Scientist: The target is Armadillo repeat-containing protein 1: MASAESDALAVVTQLKELASDPMNRRAIVQDQGCLPGLILFLDHSNPQVVYAALLAIRYLAECRANREKLKEELGMMVSLQKVLDQAAGVCVRTLC

The starting nanobody, numbered sequentially along its chain, is: QVQLQESGGGLVQAGGSLRLSCAASGTTETPLMAGWYRQAPGKEREFVATILTSGVSNYADSVKGRFTISRDNAKNTVYLQMNSLKPEDTAVYYCAVFYYRSGGTLYWGQGTQVTVSS

Predicted complex (target, then binder):
């Protein structure tokens, strides 16, 4: 039986896989729930979930047309700096 | 409370087709992500297909070209069209849906048995 940790990893893994295809990146960012969902996973206690969410965001940022929307959504967060401080060695500066 | 009702499983001969349905009740919210997973006896649960609200979808390599995931948001239902079925597709198929707004909760169905005979 799947655990709550296993469930979170399943969801964020599929978001990351979808984002890894350049053809999906605009549609994922334009979906109204995907970025907020990824940001929710950045606050997860399992570092594998956090890492997969950061990879998904990095993939989405490789599409330049997405960068303004990413800045808007990330700027609405209380602090991506808090996640960076807690995750040690994971950097979100590529989104800037 | 969100509840998922799966249907459409059963026994079918190799080469045949089945269409699985997963209807959600207890909410009017459209899920951010829906998917299908399967588990054969003695094996780990494996990913089959996923679809976002936007229609963006992905498939496991073993089912690509044979299975199609779709959704009907008006009916709050997710479908898996399974064509060209093989005995190795035999498993319990689970629907899973993820809702962002309720604090990020993933819900699972009870599973529906699919058996493909040679």
């Amino acid at each position: 039986m799947a655990s709550a940790e296993s469930d979170a990893l399943a969801v964020v893994t599929q978001l990351k896989e979808l984002a890894s295809d350049p053809m999906n990146r605009r549609a994922i960012v334009q979906d109204q729930g995907c970025l907020p969902g990824l940001i929710l996973f950045l606050d997860h206690s399992n570092p594998q979930v956090v890492y997969a969410a950061l990879l998904a965001i990095r993939y989405l940022a490789e599409c330049r047309a997405n960068r303004e929307k990413l800045k808007e959504e990330l700027g609405m967060m209380v602090s991506l700096q808090k996640v960076l401080d807690q995750a040690a060695g994971v950097c979100v500066r590529t989104l800037c | 409370q969100v509840q998922l009702q799966e249907s459409g499983g059963g026994l079918v001969q190799a080469g045949g087709s089945l269409r699985l349905s997963c209807a959600a009740s207890g909410t009017t919210e459209t899920p951010l992500m829906a998917g299908w997973y399967r588990q054969a006896p003695g094996k780990e649960r494996e990913f089959v297909a996923t679809i976002l609200t936007s229609g963006v979808s992905n498939y496991a390599d073993s089912v690509k070209g044979r299975f199609t995931i779709s959704r009907d948001n008006a009916k709050n239902t997710v479908y898996l069209q399974m064509n060209s079925l093989k005995p190795e597709d035999t498993a319990v198929y689970y629907c899973a849906v993820f809702y962002y707004r309720s604090g990020g909760t993933l819900y699972w169905g009870q599973g529906t048995q699919v058996t493909v005979s040679s």

All structures and binding outcomes here are predicted, not measured.

In the first round, what is the expected affinity change for T50->S?

Colleague: A large decrease. T50, in the binder's CDR2, rests against target Q14. Serine keeps the hydroxyl but lacks the methyl, and the binder can no longer be placed reliably, suggesting that the methyl supports the fit.

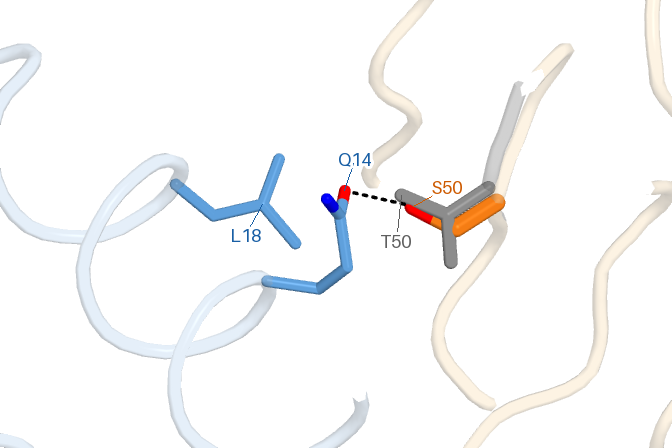
T50->S near target Q14 and L18, with the old side chain gray, the new one orange and target residues blue. In every panel, a dashed line is a polar contact in that particular model; a bond that most other predictions lack is treated as absent in the text.

Scientist: Is S54->Y positive, negative or null for affinity?

Colleague: Negative, by prediction. S54 in CDR2 makes a backbone hydrogen bond to D31 in a target loop. With tyrosine, no dependable pose emerges, perhaps because the ring is hard to accommodate there.

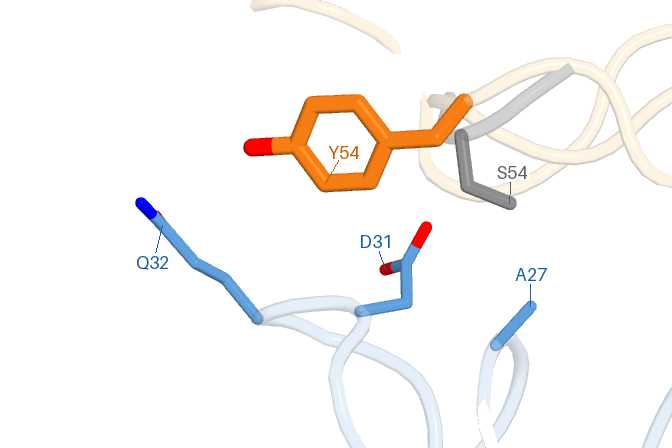
S54->Y beside target A27, D31 and Q32.

Scientist: What does L52->F/S57->D do to complex formation?

Colleague: It is predicted to be strongly disfavoured. Binder L52 sits against target L18 and C34, while binder S57 grazes L18. The variant has no convincing placement. Either added bulk or a charge near that leucine could be responsible.

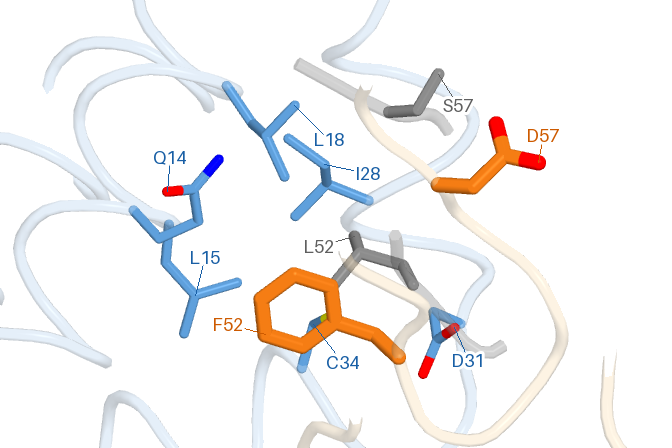
L52->F/S57->D with target L18, I28, D31 and C34.

Scientist: Would Y100->V/L106->T be a stronger or weaker candidate?

Colleague: Stronger, the predictions suggest, and it replaces the starting design as the current lead. In CDR3, valine keeps tyrosine's contacts with target P36 and G37, while threonine keeps leucine's contact with target D7 but loses V11. A compact group may suit that proline and glycine surface, or a polar one the aspartate, but neither substitution is tested alone.

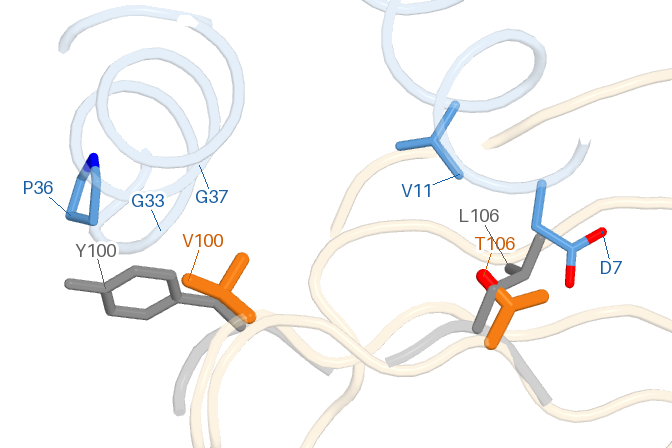
Y100->V/L106->T with target D7, V11, P36 and G37.

Scientist: Does S54->I/N58->H/V100->T help, hurt or make no difference?

Colleague: It hurts predicted binding badly. Isoleucine meets target A27 and D31 but loses the backbone hydrogen bond. Histidine adds target E17 to asparagine's L18 contact. Threonine only skims target G33, G37 and L40, where valine lies snugly on P36 and G37. The losses may outweigh the gains.

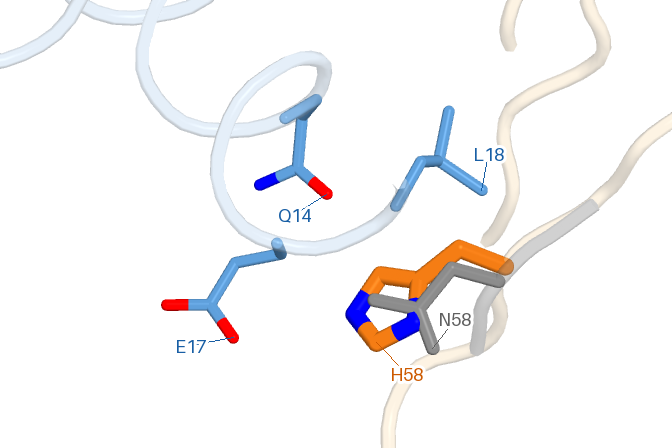
N58->H beside target Q14, E17 and L18.

Scientist: How does L32->I/L52->F/F98->N change affinity?

Colleague: It is expected to lower it sharply. In the current lead, L32 contacts target G33 and C34, L52 contacts target L18 and C34, and F98 covers target V11 and F41. The variant cannot be positioned with confidence. A polar amide plausibly suits that last, hydrophobic patch poorly, though all three substitutions could contribute.

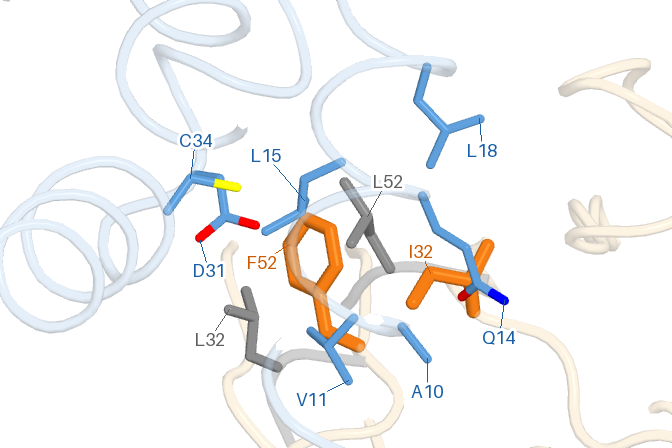
L32->I/L52->F with target L15, L18, D31 and C34.

Scientist: What affinity change is expected for L52->V?

Colleague: A decrease. The shorter valine keeps target C34 but no longer reaches L18. Binder T53 gains a backbone hydrogen bond to target D31, and binder S54 settles against that aspartate, but these apparently cannot replace leucine's hydrophobic reach.

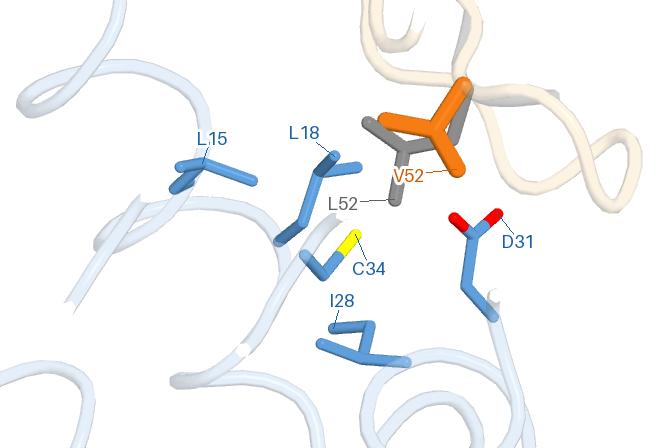
L52->V with target L18, D31 and C34.

Scientist: Would you rate G103->W positive, negative or null?

Colleague: Most likely negative for modelled affinity. Glycine and tryptophan at this CDR3 position both merely brush target L40, so the contacts don't explain the drop.

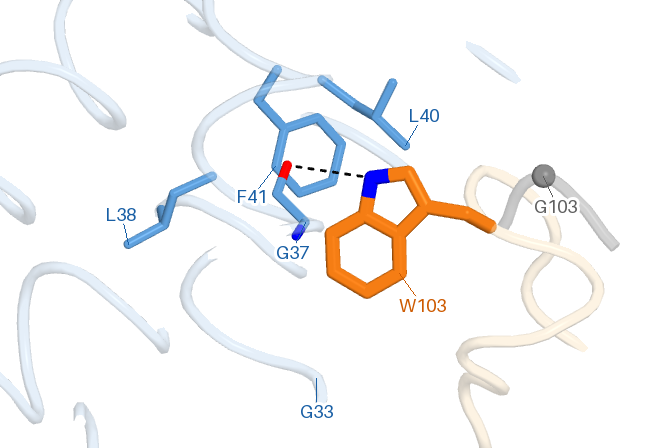
G103->W near target L40 and F41, with the old binder laid onto the new pose.

Scientist: How does complex formation fare with S54->K/V100->F?

Colleague: It is predicted to be disfavoured. Despite its opposite charge, lysine hardly reaches target D31, and the backbone hydrogen bond disappears. Phenylalanine keeps target P36 and G37 and adds L40. The lost bond is a plausible cause, but the effects aren't separated.

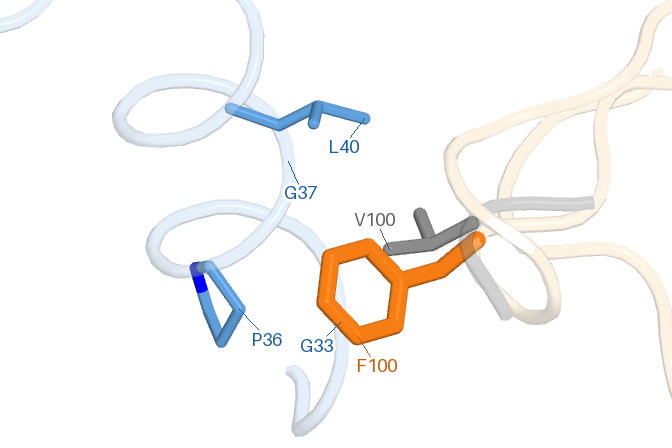
V100->F with target G33, P36, G37 and L40.

Scientist: Does L32->F make a stronger or weaker candidate?

Colleague: A stronger one, as modelled, and it becomes the current lead. The CDR1 ring keeps leucine's contacts with target G33 and C34 and adds L15 and D31, probably filling the space better. CDR2 adjusts too: T53 gains a backbone hydrogen bond to target D31, S54 presses against the same residue, and L52 trades target C34 for I28.

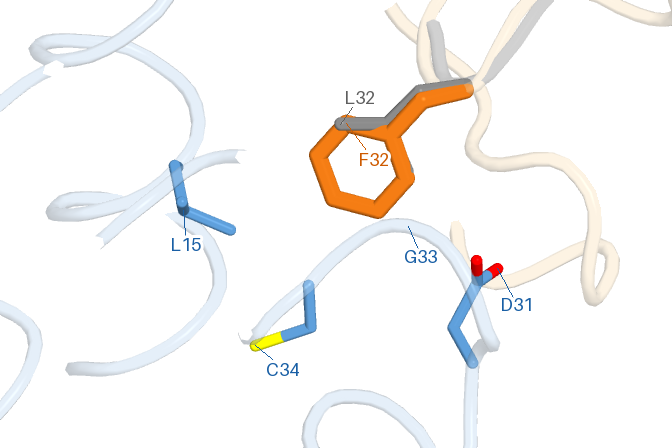
L32->F with target L15, D31, G33 and C34.

Scientist: Is F98->L helpful, harmful or neutral?

Colleague: Very harmful to predicted binding. Leucine still meets target V11 and F41, but binder V100 loses target P36. The broad aromatic ring may both fit this hydrophobic patch better and hold CDR3 in position.

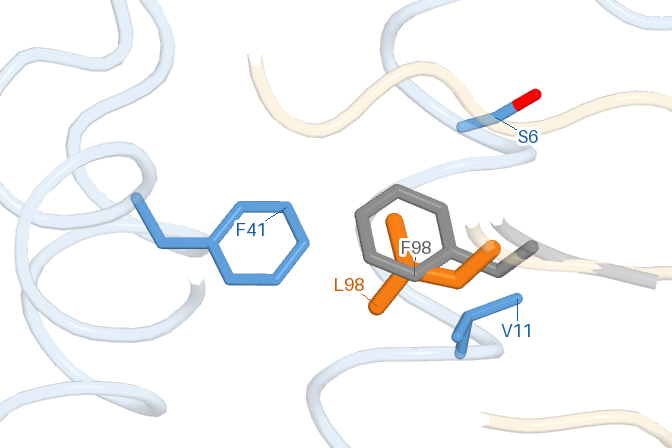
F98->L beside target S6, V11 and F41.

Scientist: What happens to affinity with L52->G/T106->S/Y107->R?

Colleague: It is predicted to fall steeply. Binder L52 contacts target L18 and I28, binder T106 meets target D7, and binder Y107 has no consistent partner. The variant yields no trustworthy pose. Removing the leucine side chain is a reasonable suspect, since even valine fares worse there.

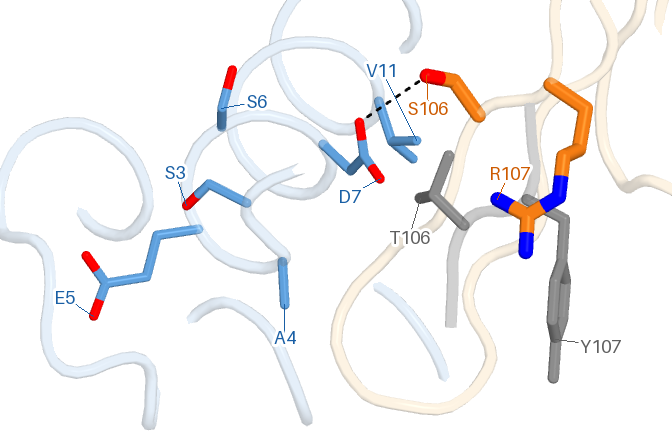
T106->S/Y107->R near target E5, S6, D7 and V11.

Scientist: What is the expected affinity change for M33->L/T53->S/S57->T?

Colleague: A decrease. M33 in CDR1 nestles among target V11, Q14 and L15, which leucine only grazes. Binder S53 still hydrogen-bonds to target D31, and binder T57 stays peripheral, brushing target N24 as well as L18. Methionine's longer, flexible chain may be what is missed.

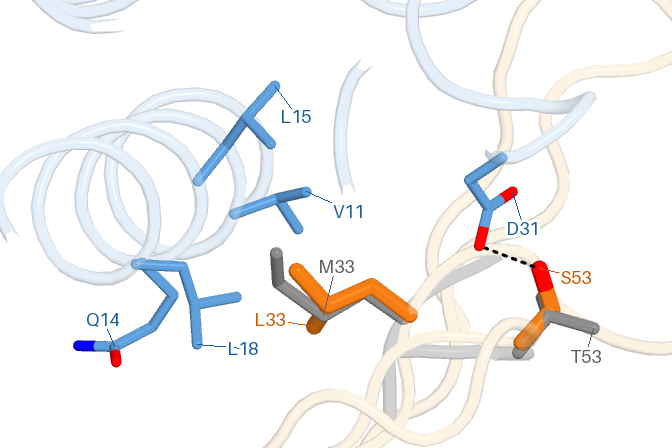
M33->L/T53->S with target V11, Q14, L15 and D31.

Scientist: Positive, negative or null for S57->A/G104->V?

Colleague: Strongly negative for computed affinity. Alanine, like serine, skims target L18. Valine engages target D7, A8 and F41, whereas glycine only brushes L40, and the binder shifts. Its F32 trades target D31 for V11, its T50 loses target L18, and its L52 loses target I28. Binder V56 picks up target L18 and binder N58 hydrogen-bonds to target Q14, but the displacement seems to cost more than it gains.

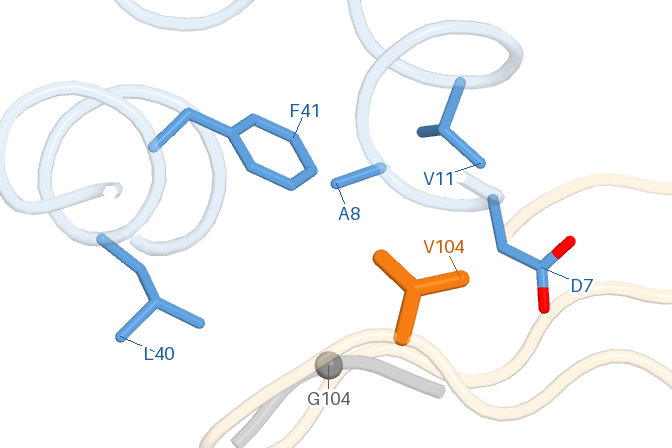
G104->V with target D7, A8, L40 and F41.

Scientist: What does F32->L/S57->V mean for complex formation?

Colleague: It is predicted to be heavily disfavoured. Leucine keeps target G33 and C34 but gives up L15 and D31, while valine stays marginal beside target L18. Binder T50 and L52 lose target L18 and I28 respectively, although binder N58 gains a hydrogen bond to target Q14. This agrees with the round that introduces phenylalanine alone, though valine may add to the loss.

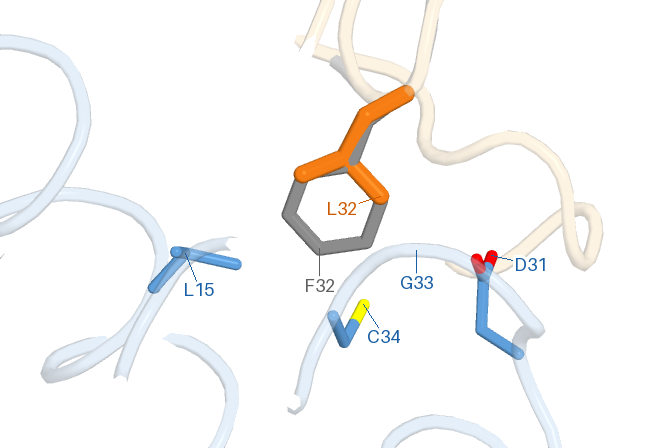
F32->L with target L15, D31, G33 and C34.

Scientist: Is V100->F/T105->L/T106->Y a stronger or weaker candidate?

Colleague: Much weaker, by prediction. Binder V100 lies against target G33, P36 and G37, binder T106 meets target D7, and binder T105 makes no lasting contact. With three larger side chains, no reliable placement emerges, possibly because CDR3 becomes crowded.

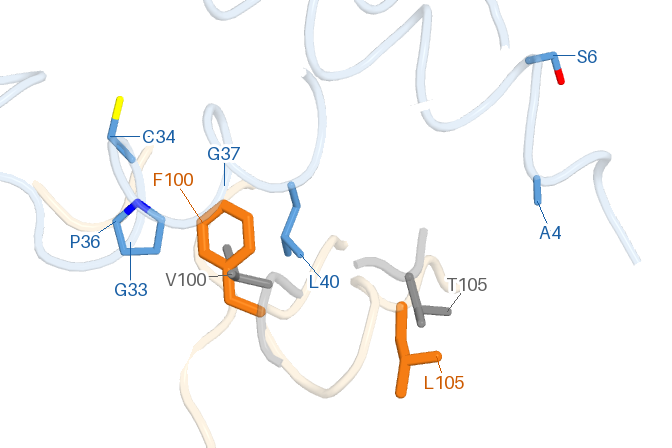
V100->F/T105->L near target S6, P36, G37 and L40.

Scientist: Does T106->S help, hurt or leave things alone?

Colleague: It hurts modelled binding. Serine stays against target D7 and even adds a hydrogen bond to it, so the contacts don't account for the result. Threonine's methyl may help shape the loop.

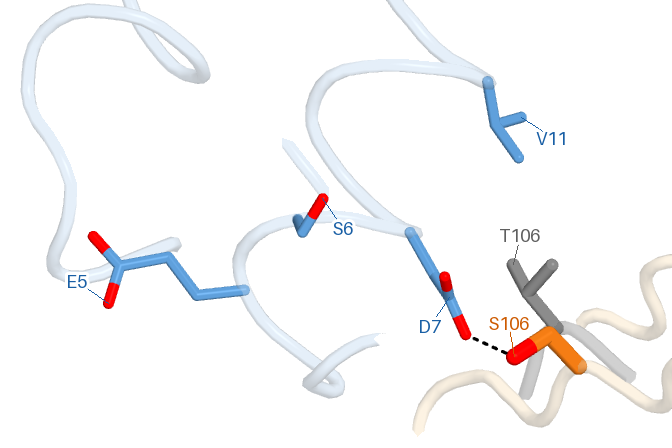
T106->S beside target S6, D7 and V11.

Scientist: How does P31->A/N58->R/S102->G change affinity?

Colleague: It is predicted to raise it, making this the current lead. Arginine keeps asparagine's contact with target L18, extends to E17 and hydrogen-bonds to Q14. Binder positions 31 and 102 have no stable contacts before or after, and binder V100 loses target G33. A long, positive side chain beside glutamate is an appealing explanation, but the other substitutions could matter through loop flexibility.

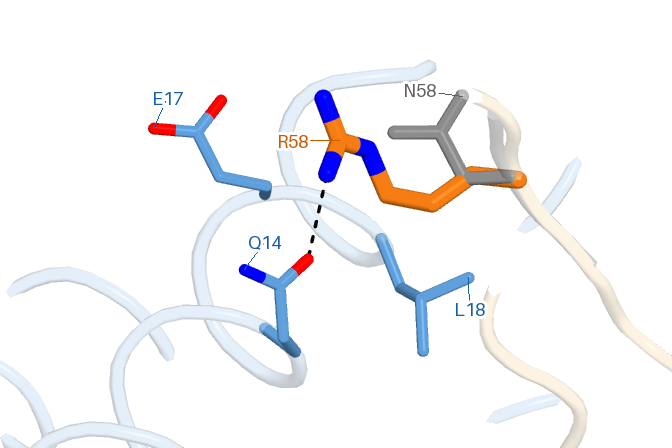
N58->R with target Q14, E17 and L18.

Scientist: What affinity change is expected for L52->V/S54->I/R58->T?

Colleague: A decrease. Valine exchanges target L18 and I28 for D31, though binder V56 picks up I28. Isoleucine adds target A27 and keeps the backbone bond to D31, but loses serine's other hydrogen bond there. Threonine retains only target L18, giving up Q14 and E17. Shorter reach and lost hydrogen bonds may both contribute.

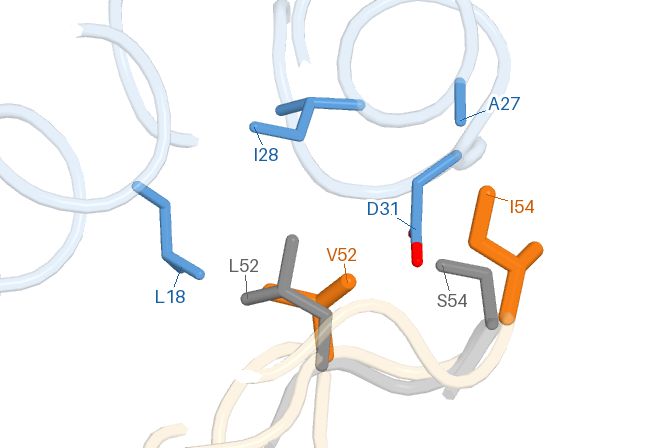
L52->V/S54->I with target L18, A27, I28 and D31.

Scientist: Which design is best overall?

Colleague: The one carrying P31->A/L32->F/N58->R/Y100->V/S102->G/L106->T. It is predicted to bind far better than the start, with a confidently modelled interface.

Its sequence is: QVQLQESGGGLVQAGGSLRLSCAASGTTETAFMAGWYRQAPGKEREFVATILTSGVSRYADSVKGRFTISRDNAKNTVYLQMNSLKPEDTAVYYCAVFYVRGGGTTYWGQGTQVTVSS

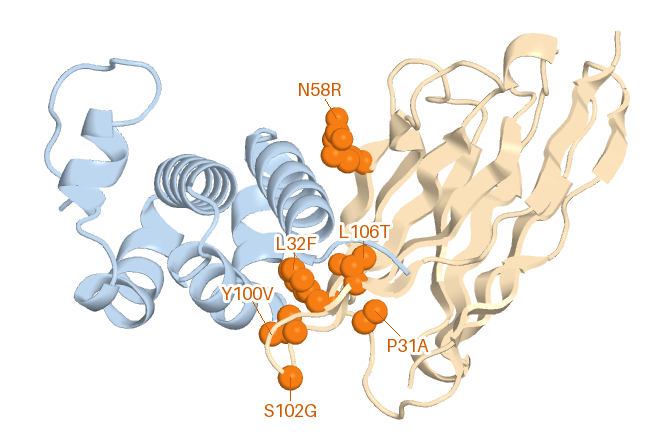
The final complex, with the target pale blue, the binder pale orange and side chains that differ from the start as orange spheres.

Scientist: What does this target want from a binder?

Colleague: The predictions favour closely fitted hydrophobic groups against its helices. On the binder, that means aromatic F32 by target L15 and C34, aromatic F98 on target V11 and F41, flexible M33 among target V11, Q14 and L15, and L52 reaching target L18 and I28.

Around these, they favour polar binder residues: threonine over serine at 50 and 106, and small S54 hydrogen-bonding to target D31. Long R58 by target Q14 and E17 and compact V100 on target P36 and G37 also belong to the best design, though neither is tested alone. Binder F47, V56 and W108 meet target Q14, N24 and D7 respectively, and are never varied.

The predictions argue against shortening binder L52, removing the rings at 32 or 98, and adding bulk at 54, 103 or probably 104. An extra contact or hydrogen bond is not enough by itself, especially when the existing fit is disturbed.